Engineer: What surface does the binder cover on this fibronectin type-III domain-containing protein from unclassified Acidobacteriota?

The target: MSTTKQHPIKAVLDLRKLTAEVVLSTSTHIFTEIYNNPNFTPPQAPAAPVDQATLKSANDALASAIGAAVDGGKKAIAQKKAQREVVVKLLTQLAHYAEANCKDDMTIFVSSGFTAKSSIRNTTPPVSESIKKIAPGPDSGQILLSLMNYPGAASYEIRWAPVGDGGVPGAWTSQAIGKIIKSPTTISGLRPGTTYAFQARAVKKAGGYSDWGDSVTRMVV

The starting minibinder, 92 residues long: DALLRAAERAERARTLADMERFYRELRRAADEYDRRRPGPYSRKLQSIVDLQGKFVEAARAQSRDGRLTEGAEINLQVFRAVARKMRERLRR

The two are predicted to dock like this:
């Protein structure tokens, strides 16, 4: 007889560190996946502790608060933060429900829309201080750029330039990256066969910018 | 000017296809704006367009047969609300 798992499936739950925008996108994904899901419907599982209408209402309130806060303003930002906390509380309840009712089956667990914690970390060293990884994109002329976290960043910028003979960068093109850098950024429209230099920097919450990091060069395919 | 017009169009998005098309227009216009007027104001506009891109991706991931599900329609609502705020900012 097989034994129970030594490491029960657990959701990634560090939601308090996420922006309201990421919390909302996470919550809408879970809303889409967990409700009307045979894995999480009686008799396969008890009814979810947060009903569909409740999560929808909280998501709507958070979405409204996000839109209102785009221009800044202390009142609007405070309301966005408050609505983010409401959604985080509901998602935490749903995450624990999914953990308890996935029957230690990863396929069942991921069908909830939550991400499972990994017991294995990626230990590949970053390619520079500011850039964790650089890879070709799925299409010709694309680069996938993963950024190193900068403590205290409000957002990030990347820039790139073609590098000609002699290694001198030409004109820089830049792109703003939001605060969320878990997924790679796609840079498109680059010329295949041309080598580019890539750099990143942080926009600090305290104001100002970090220095541009060391260039990473790569020929685009 | 081009960015203001792109924001006005994005505010009227009704479908996932609208979101995708208007986001591309917003990105192009914001990049052009930054080339002409680099600085903190332009970086704020860039960050707003980045936010809109995230909601396009969320909406696409949560769509069925190219159509938004009920839960994913909120991504459209935020996309439009953010576009409205950008339009208002650009008119100041």
């Amino acid at each position: 007889m097989s034994t129970t798992k030594q490491h029960p499936i657990k959701a990634v739950l560090d939601l308090r560190k996420l922006t309201a925008e990421v919390v909302l996108s996470t919550s809408t994904h879970i809303f889409t996946e967990i409700y009307n899901n045979p894995n999480f419907t009686p008799p396969q599982a008890p009814a979810a502790p947060v009903d569909q209408a409740t999560l929808k209402s909280a998501n709507d309130a958070l979405a409204s608060a996000i839109g209102a806060a785009v221009d800044g303003g202390k009142k609007a930002i405070a309301q966005k933060k408050a609505q983010r906390e409401v959604v985080v509380k509901l998602l935490t309840q749903l995450a624990h429900y999914a953990e308890a009712n996935c029957k230690d089956d990863m396929t069942i667990f991921v069908s909830s829309g939550f991400t499972a914690k990994s017991s294995i970390r990626n230990t590949t060293p970053p390619v520079s201080e500011s850039i964790k990884k650089i890879a070709p994109g799925p299409d010709s002329g694309q680069i996938l750029l993963s950024l190193m976290n900068y403590p205290g960043a409000a957002s990030y910028e990347i820039r790139w330039a073609p590098v000609g003979d002699g290694g001198v960068p030409g004109a820089w093109t830049s792109q703003a990256i939001g605060k969320i850098i878990k997924s790679p950024t796609t840079i498109s429209g680059l010329r295949p066969g041309t080598t580019y230099a890539f750099q990143a920097r942080a926009v600090k919450k305290a104001g100002g910018y970090s220095d541009w990091g060391d260039s990473v060069t790569r020929m685009v395919v | 000017d081009a960015l203001l017009r792109a924001a006005e169009r994005a505010e009227r998005a009704r479908t996932l296809a609208d979101m995708e098309r208007f986001y591309r227009e917003l990105r192009r216009a914001a990049d052009e704006y930054d080339r002409r007027r680099p600085g903190p104001y332009s970086r704020k506009l860039q960050s707003i367009v980045d936010l809109q891109g995230k909601f396009v991706e969320a909406a696409r991931a949560q769509s069925r047969d190219g159509r938004l599900t009920e839960g994913a329609e909120i991504n459209l609502q935020v996309f439009r609300a953010v576009a409205r705020k950008m339009r208002e900012r650009l008119r100041r």

Analyst: A mostly helical patch, running from target E21, L24 and T28 across N59 and A63 to V70 and the loop residue D71. The binder's third and fourth helices lie against it. Every structure here is a model, and every effect on binding is calculated from those models, not measured.

Engineer: What does K54→E do in the binder's third helix?

Analyst: Computed binding goes down. K54 has no stable contact with the target, yet reversing its charge leaves no reliable pose. The contacts don't explain why.

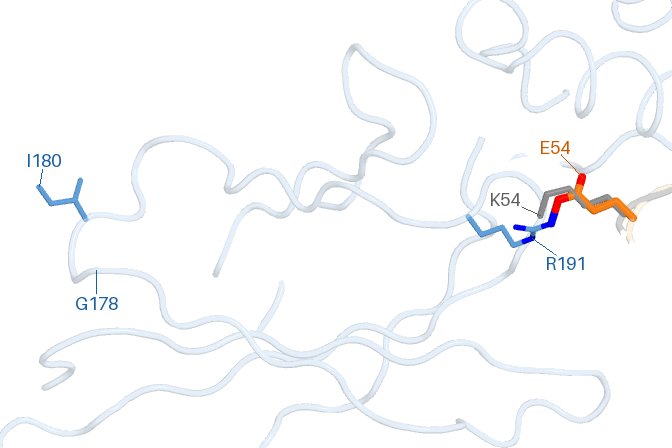
K54→E with target G178, I180 and R191, the old side chain in gray, the new in orange and target residues in blue. Dashes in these pictures mark polar contacts in a single prediction; the description keeps to bonds found in a majority of the models.

Engineer: And K54→E + I74→A + R89→E?

Analyst: Computed binding goes up, making this the best design so far. In the fourth helix, I74 touches target T28, N59, D60 and A63, while alanine keeps only N59. Position 89 gives up its salt bridge to target D71, and E54 makes no stable contact. Binder K44 loses its hydrogen bond to V70, but E73 pairs with target K56, N75 hydrogen-bonds to T28, and V78 reaches L24. Alanine may let the helix settle better, though its effect isn't isolated.

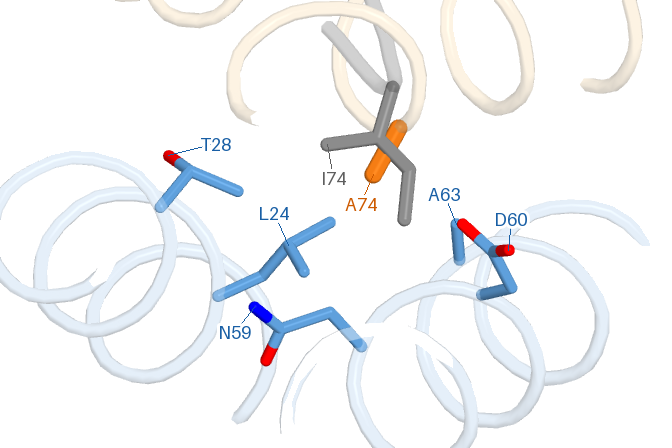
I74→A beside target L24, T28, N59, D60 and A63.

Engineer: Building on that, K44→L + Q77→N + V82→N?

Analyst: Computed binding goes down sharply, with no credible pose. K44 and Q77 only graze the target, whereas V82 rests on target V70. Making that greasy contact polar may hurt, but any of the three could be responsible.

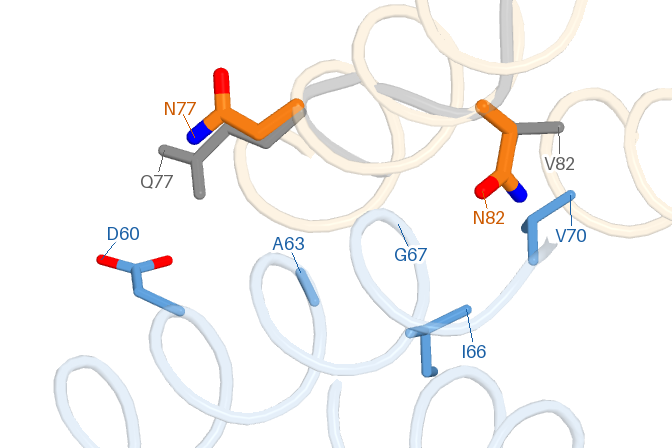
V82→N and Q77→N overlaid on the earlier pose, near target D60, A63 and V70.

Engineer: What about A74→G?

Analyst: It sends computed binding far down, and the placement becomes uncertain. Glycine removes the methyl group lying against target N59 and probably loosens the helix too.

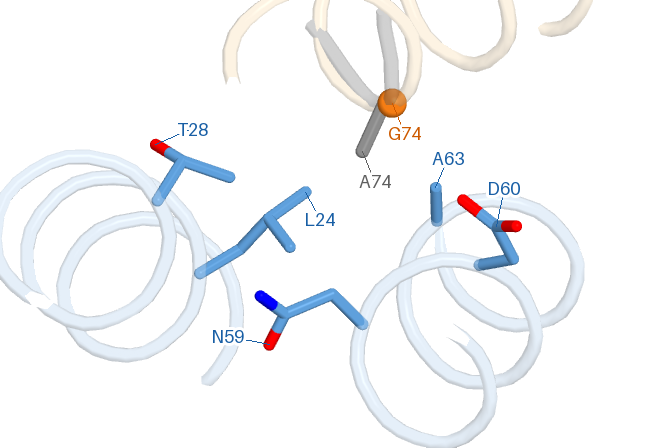
A74→G overlaid on the earlier pose, near target T28, N59 and A63.

Engineer: F55→A, in the third helix?

Analyst: Computed binding goes up, so A55 is kept. The phenylalanine lies against target E21 and L24, while alanine has no stable contact. The binder shifts, and V78 leaves L24. Fewer contacts don't explain a gain, but perhaps the ring obstructs a better overall fit.

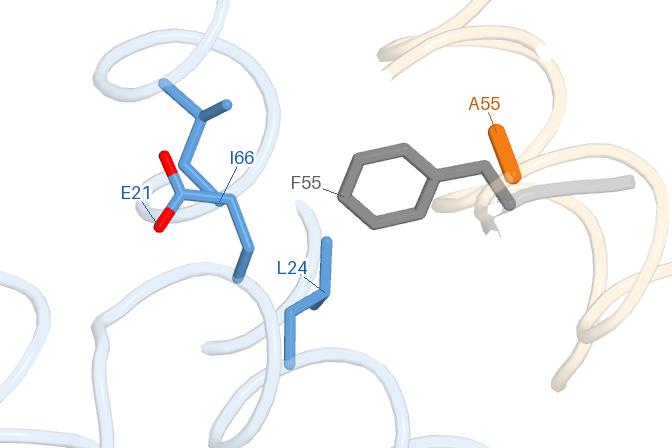
F55→A beside target E21, L24 and I66.

Engineer: How does A58→V + E73→Q + A74→V compare?

Analyst: Computed binding goes down. V58 presses on target S25, which alanine only brushes, and V74 adds L24 and T28 to N59. However, neutral Q73 loses the K56 salt bridge. As the pose moves, binder K44 reaches D71, but I48 leaves V70, E70 leaves K56, and N75 loses its T28 hydrogen bond. The extra packing apparently fails to cover those losses.

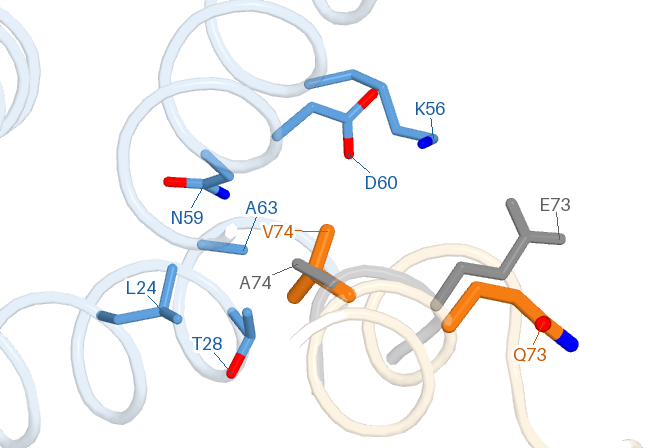
A74→V and E73→Q near target L24, T28, K56 and N59.

Engineer: E70→Y + Q77→N + V78→I?

Analyst: Down goes computed binding, by a lot, and no dependable pose emerges. In the best design so far, E70 lies against target F31 and K56, Q77 against A63, and V78 against A63 and I66. Lost charge or added bulk could each disturb that stretch.

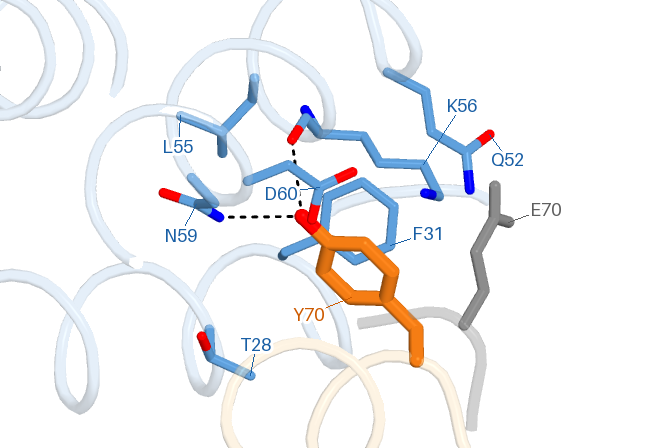
E70→Y near target F31, Q52 and K56.

Engineer: Suppose the mutant is E70→P + A74→I + A81→L.

Analyst: Computed binding goes down steeply, without a trustworthy pose. Proline removes the acid beside target K56, while larger side chains replace the alanines facing N59 and G67. Crowding is plausible but unproven.

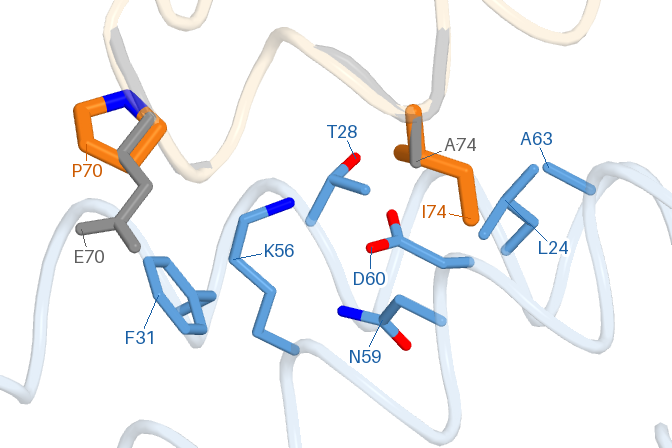
A74→I and E70→P overlaid on the earlier pose, near target F31, K56 and N59.

Engineer: And Q62→G + E70→A + Q77→R?

Analyst: Computed binding goes a long way down, and the model cannot place the binder reliably. Glycine strips away the side chain that hydrogen-bonds to target T28 and touches H29. The contacts of binder E70 with F31 and K56, and of Q77 with A63, are altered too, so the cause is unclear.

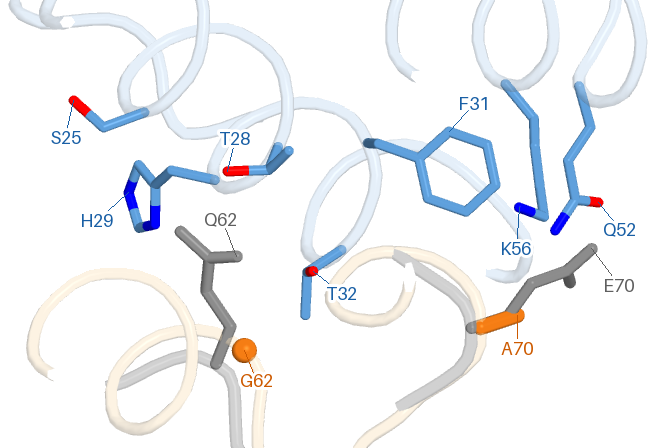
Q62→G and E70→A overlaid on the earlier pose, near target T28, H29, F31 and K56.

Engineer: What does G71→N do?

Analyst: Computed binding goes down heavily, leaving no convincing pose. Binder G71 skims target T28, F31 and T32, which suggests a gap too tight for asparagine.

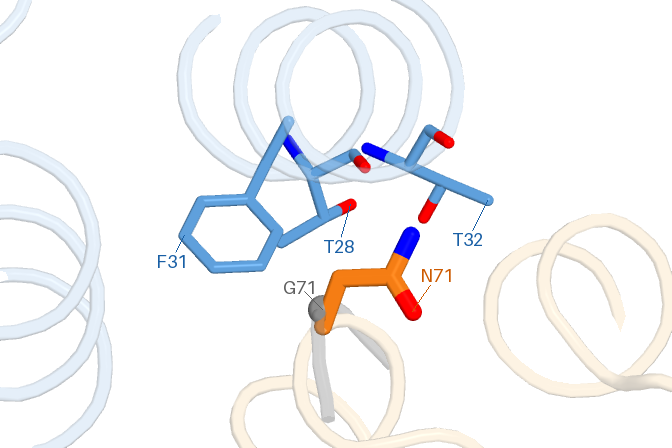
G71→N overlaid on the earlier pose, facing target T28, F31 and T32.

Engineer: E70→P by itself?

Analyst: Computed binding goes down, though a pose survives. Proline only grazes target F31 and K56. Glutamate probably suits them better, offering both reach and a charge opposite the lysine's.

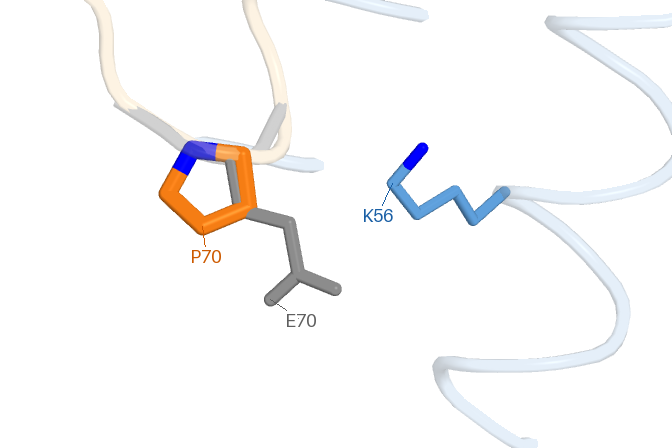
E70→P near target K56, with the old binder overlaid on the new pose.

Engineer: And Q62→S?

Analyst: This takes computed binding up, and S62 carries forward. Serine keeps glutamine's hydrogen bond to target T28 and adds bonds to the backbone of T28 and H29. The binder shifts, so its loop residues R64 and T69 hydrogen-bond to T32 and N75 nestles against T28, although V82 slips off V70. The shorter side chain seems to let this end draw closer.

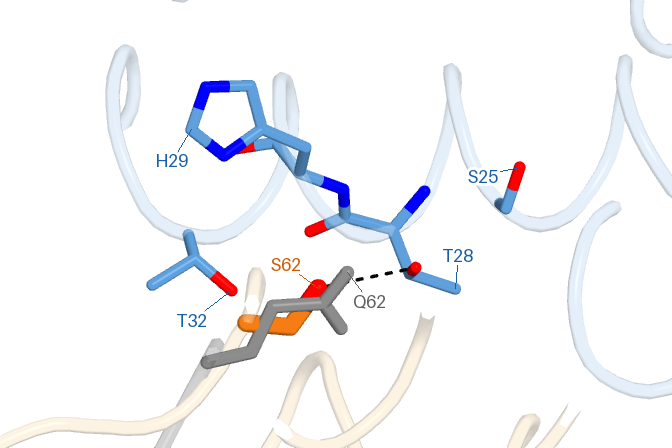
Q62→S beside target S25, T28, H29 and T32.

Engineer: From there, I48→R + S62→L + E70→P?

Analyst: Computed binding goes down drastically, with no reliable pose. Arginine brings charge to the hydrophobic contact with target V70, leucine's side chain cannot make serine's hydrogen bonds, and proline at 70 is already unfavorable alone. All three may contribute.

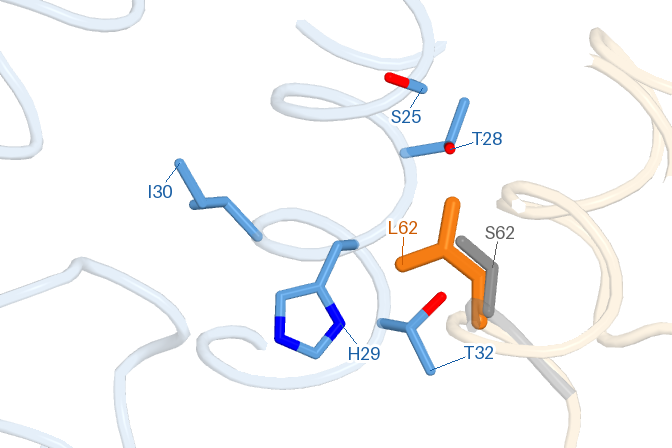
S62→L overlaid on the earlier pose, near target T28, H29 and T32.

Engineer: T69→E, in the loop?

Analyst: Computed binding goes far down. Threonine both touches and hydrogen-bonds to target T32, while glutamate holds no lasting contact. The pose moves, and a new bond from the binder's S62 backbone to T32 doesn't compensate. A short, neutral side chain seems to fit better.

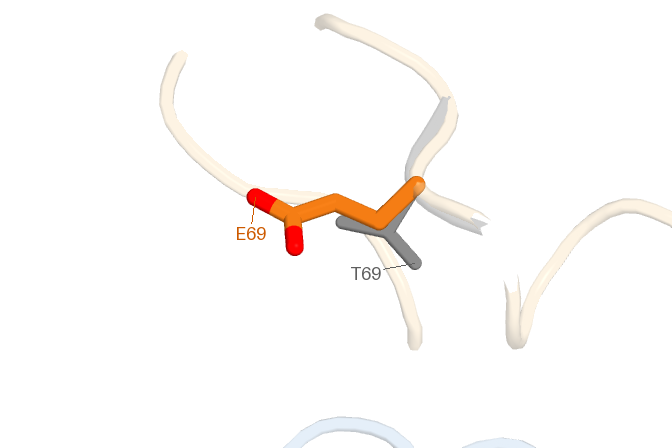
T69→E, with the old binder overlaid on the new pose and no target residue near enough to draw.

Engineer: What happens with R64→S?

Analyst: It brings computed binding down. Arginine hydrogen-bonds to the target's T32 backbone and forms a salt bridge with E33. Serine keeps neither, presumably for lack of length and charge.

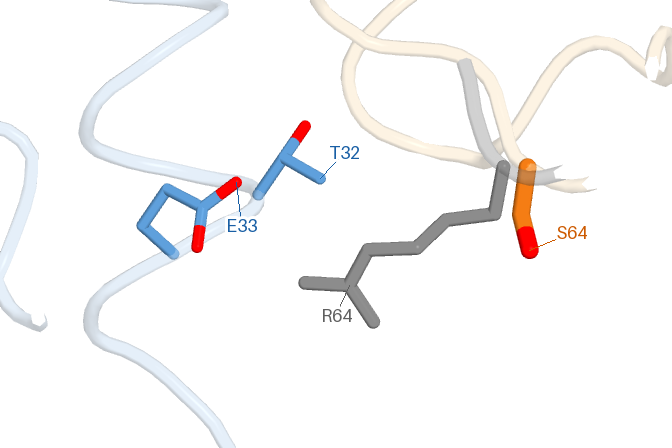
R64→S beside target T32 and E33.

Engineer: A61→N + V82→M + K85→L?

Analyst: Computed binding goes down markedly, and the pose is uncertain. A61 and V82 only brush target H29 and V70, whereas K85 lies across A68 and V70 and pairs with D71. Leucine cannot make that salt bridge, a likely cost, though the other mutations may matter.

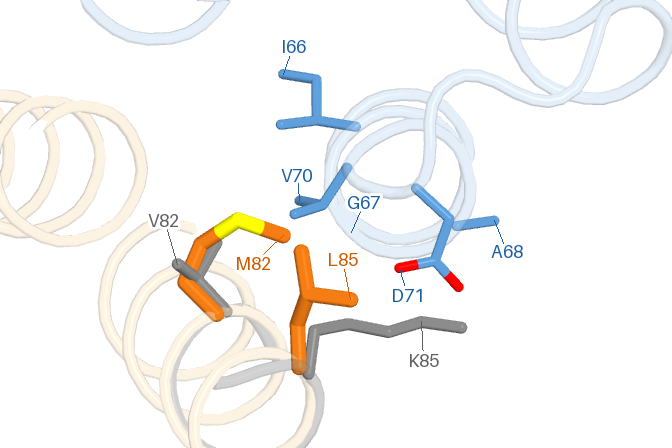
K85→L and V82→M overlaid on the earlier pose, near target A68, V70 and D71.

Engineer: And L51→N + E54→A + R64→Y?

Analyst: Computed binding goes well down, with no credible placement. L51 rests on target E21, which E54 only grazes, and tyrosine lacks arginine's charge for E33. The loss at 64 fits the serine result, but the effects can't be separated.

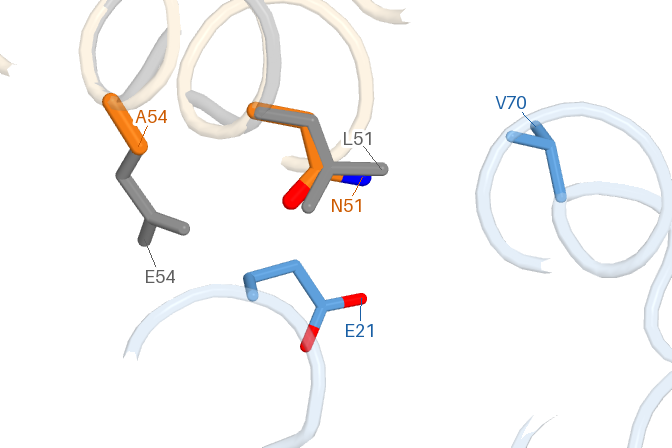
L51→N and E54→A overlaid on the earlier pose, near target E21 and V70.

Engineer: Which design comes out best overall?

Analyst: The one carrying K54→E + F55→A + Q62→S + I74→A + R89→E. Its computed binding is far above the start's, and its interface is confidently modelled.

Its sequence: DALLRAAERAERARTLADMERFYRELRRAADEYDRRRPGPYSRKLQSIVDLQGEAVEAARASSRDGRLTEGAEANLQVFRAVARKMREELRR

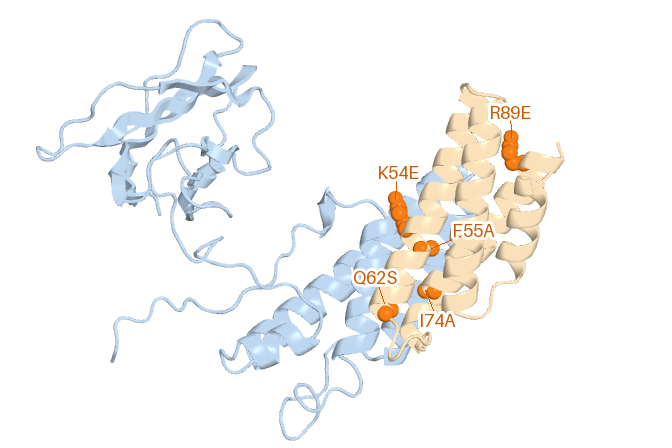
The final complex, with the target pale blue, the binder pale orange and the changed side chains as orange spheres.

Engineer: So what does this target want from a binder?

Analyst: The predictions favor short polar side chains at binder positions 62 and 69, hydrogen-bonding to target T28, H29 and T32, with N75 also holding T28. They favor small residues where the helices meet: alanine at 55 and 74, and glycine at 71.

Complementary charges surround this center, with binder R64 against E33, E70 and E73 beside K56, and K85 against D71. Binder I48, L51 and V78 supply hydrophobic packing on V70, E21, and A63 with I66, respectively, though those three and the E73 and K85 pairings are never tested singly.

The predictions disfavor glycine at 74, asparagine at 71, proline at 70, glutamate at 69 and losing the arginine at 64. Close fit appears to count for more here than extra bulk.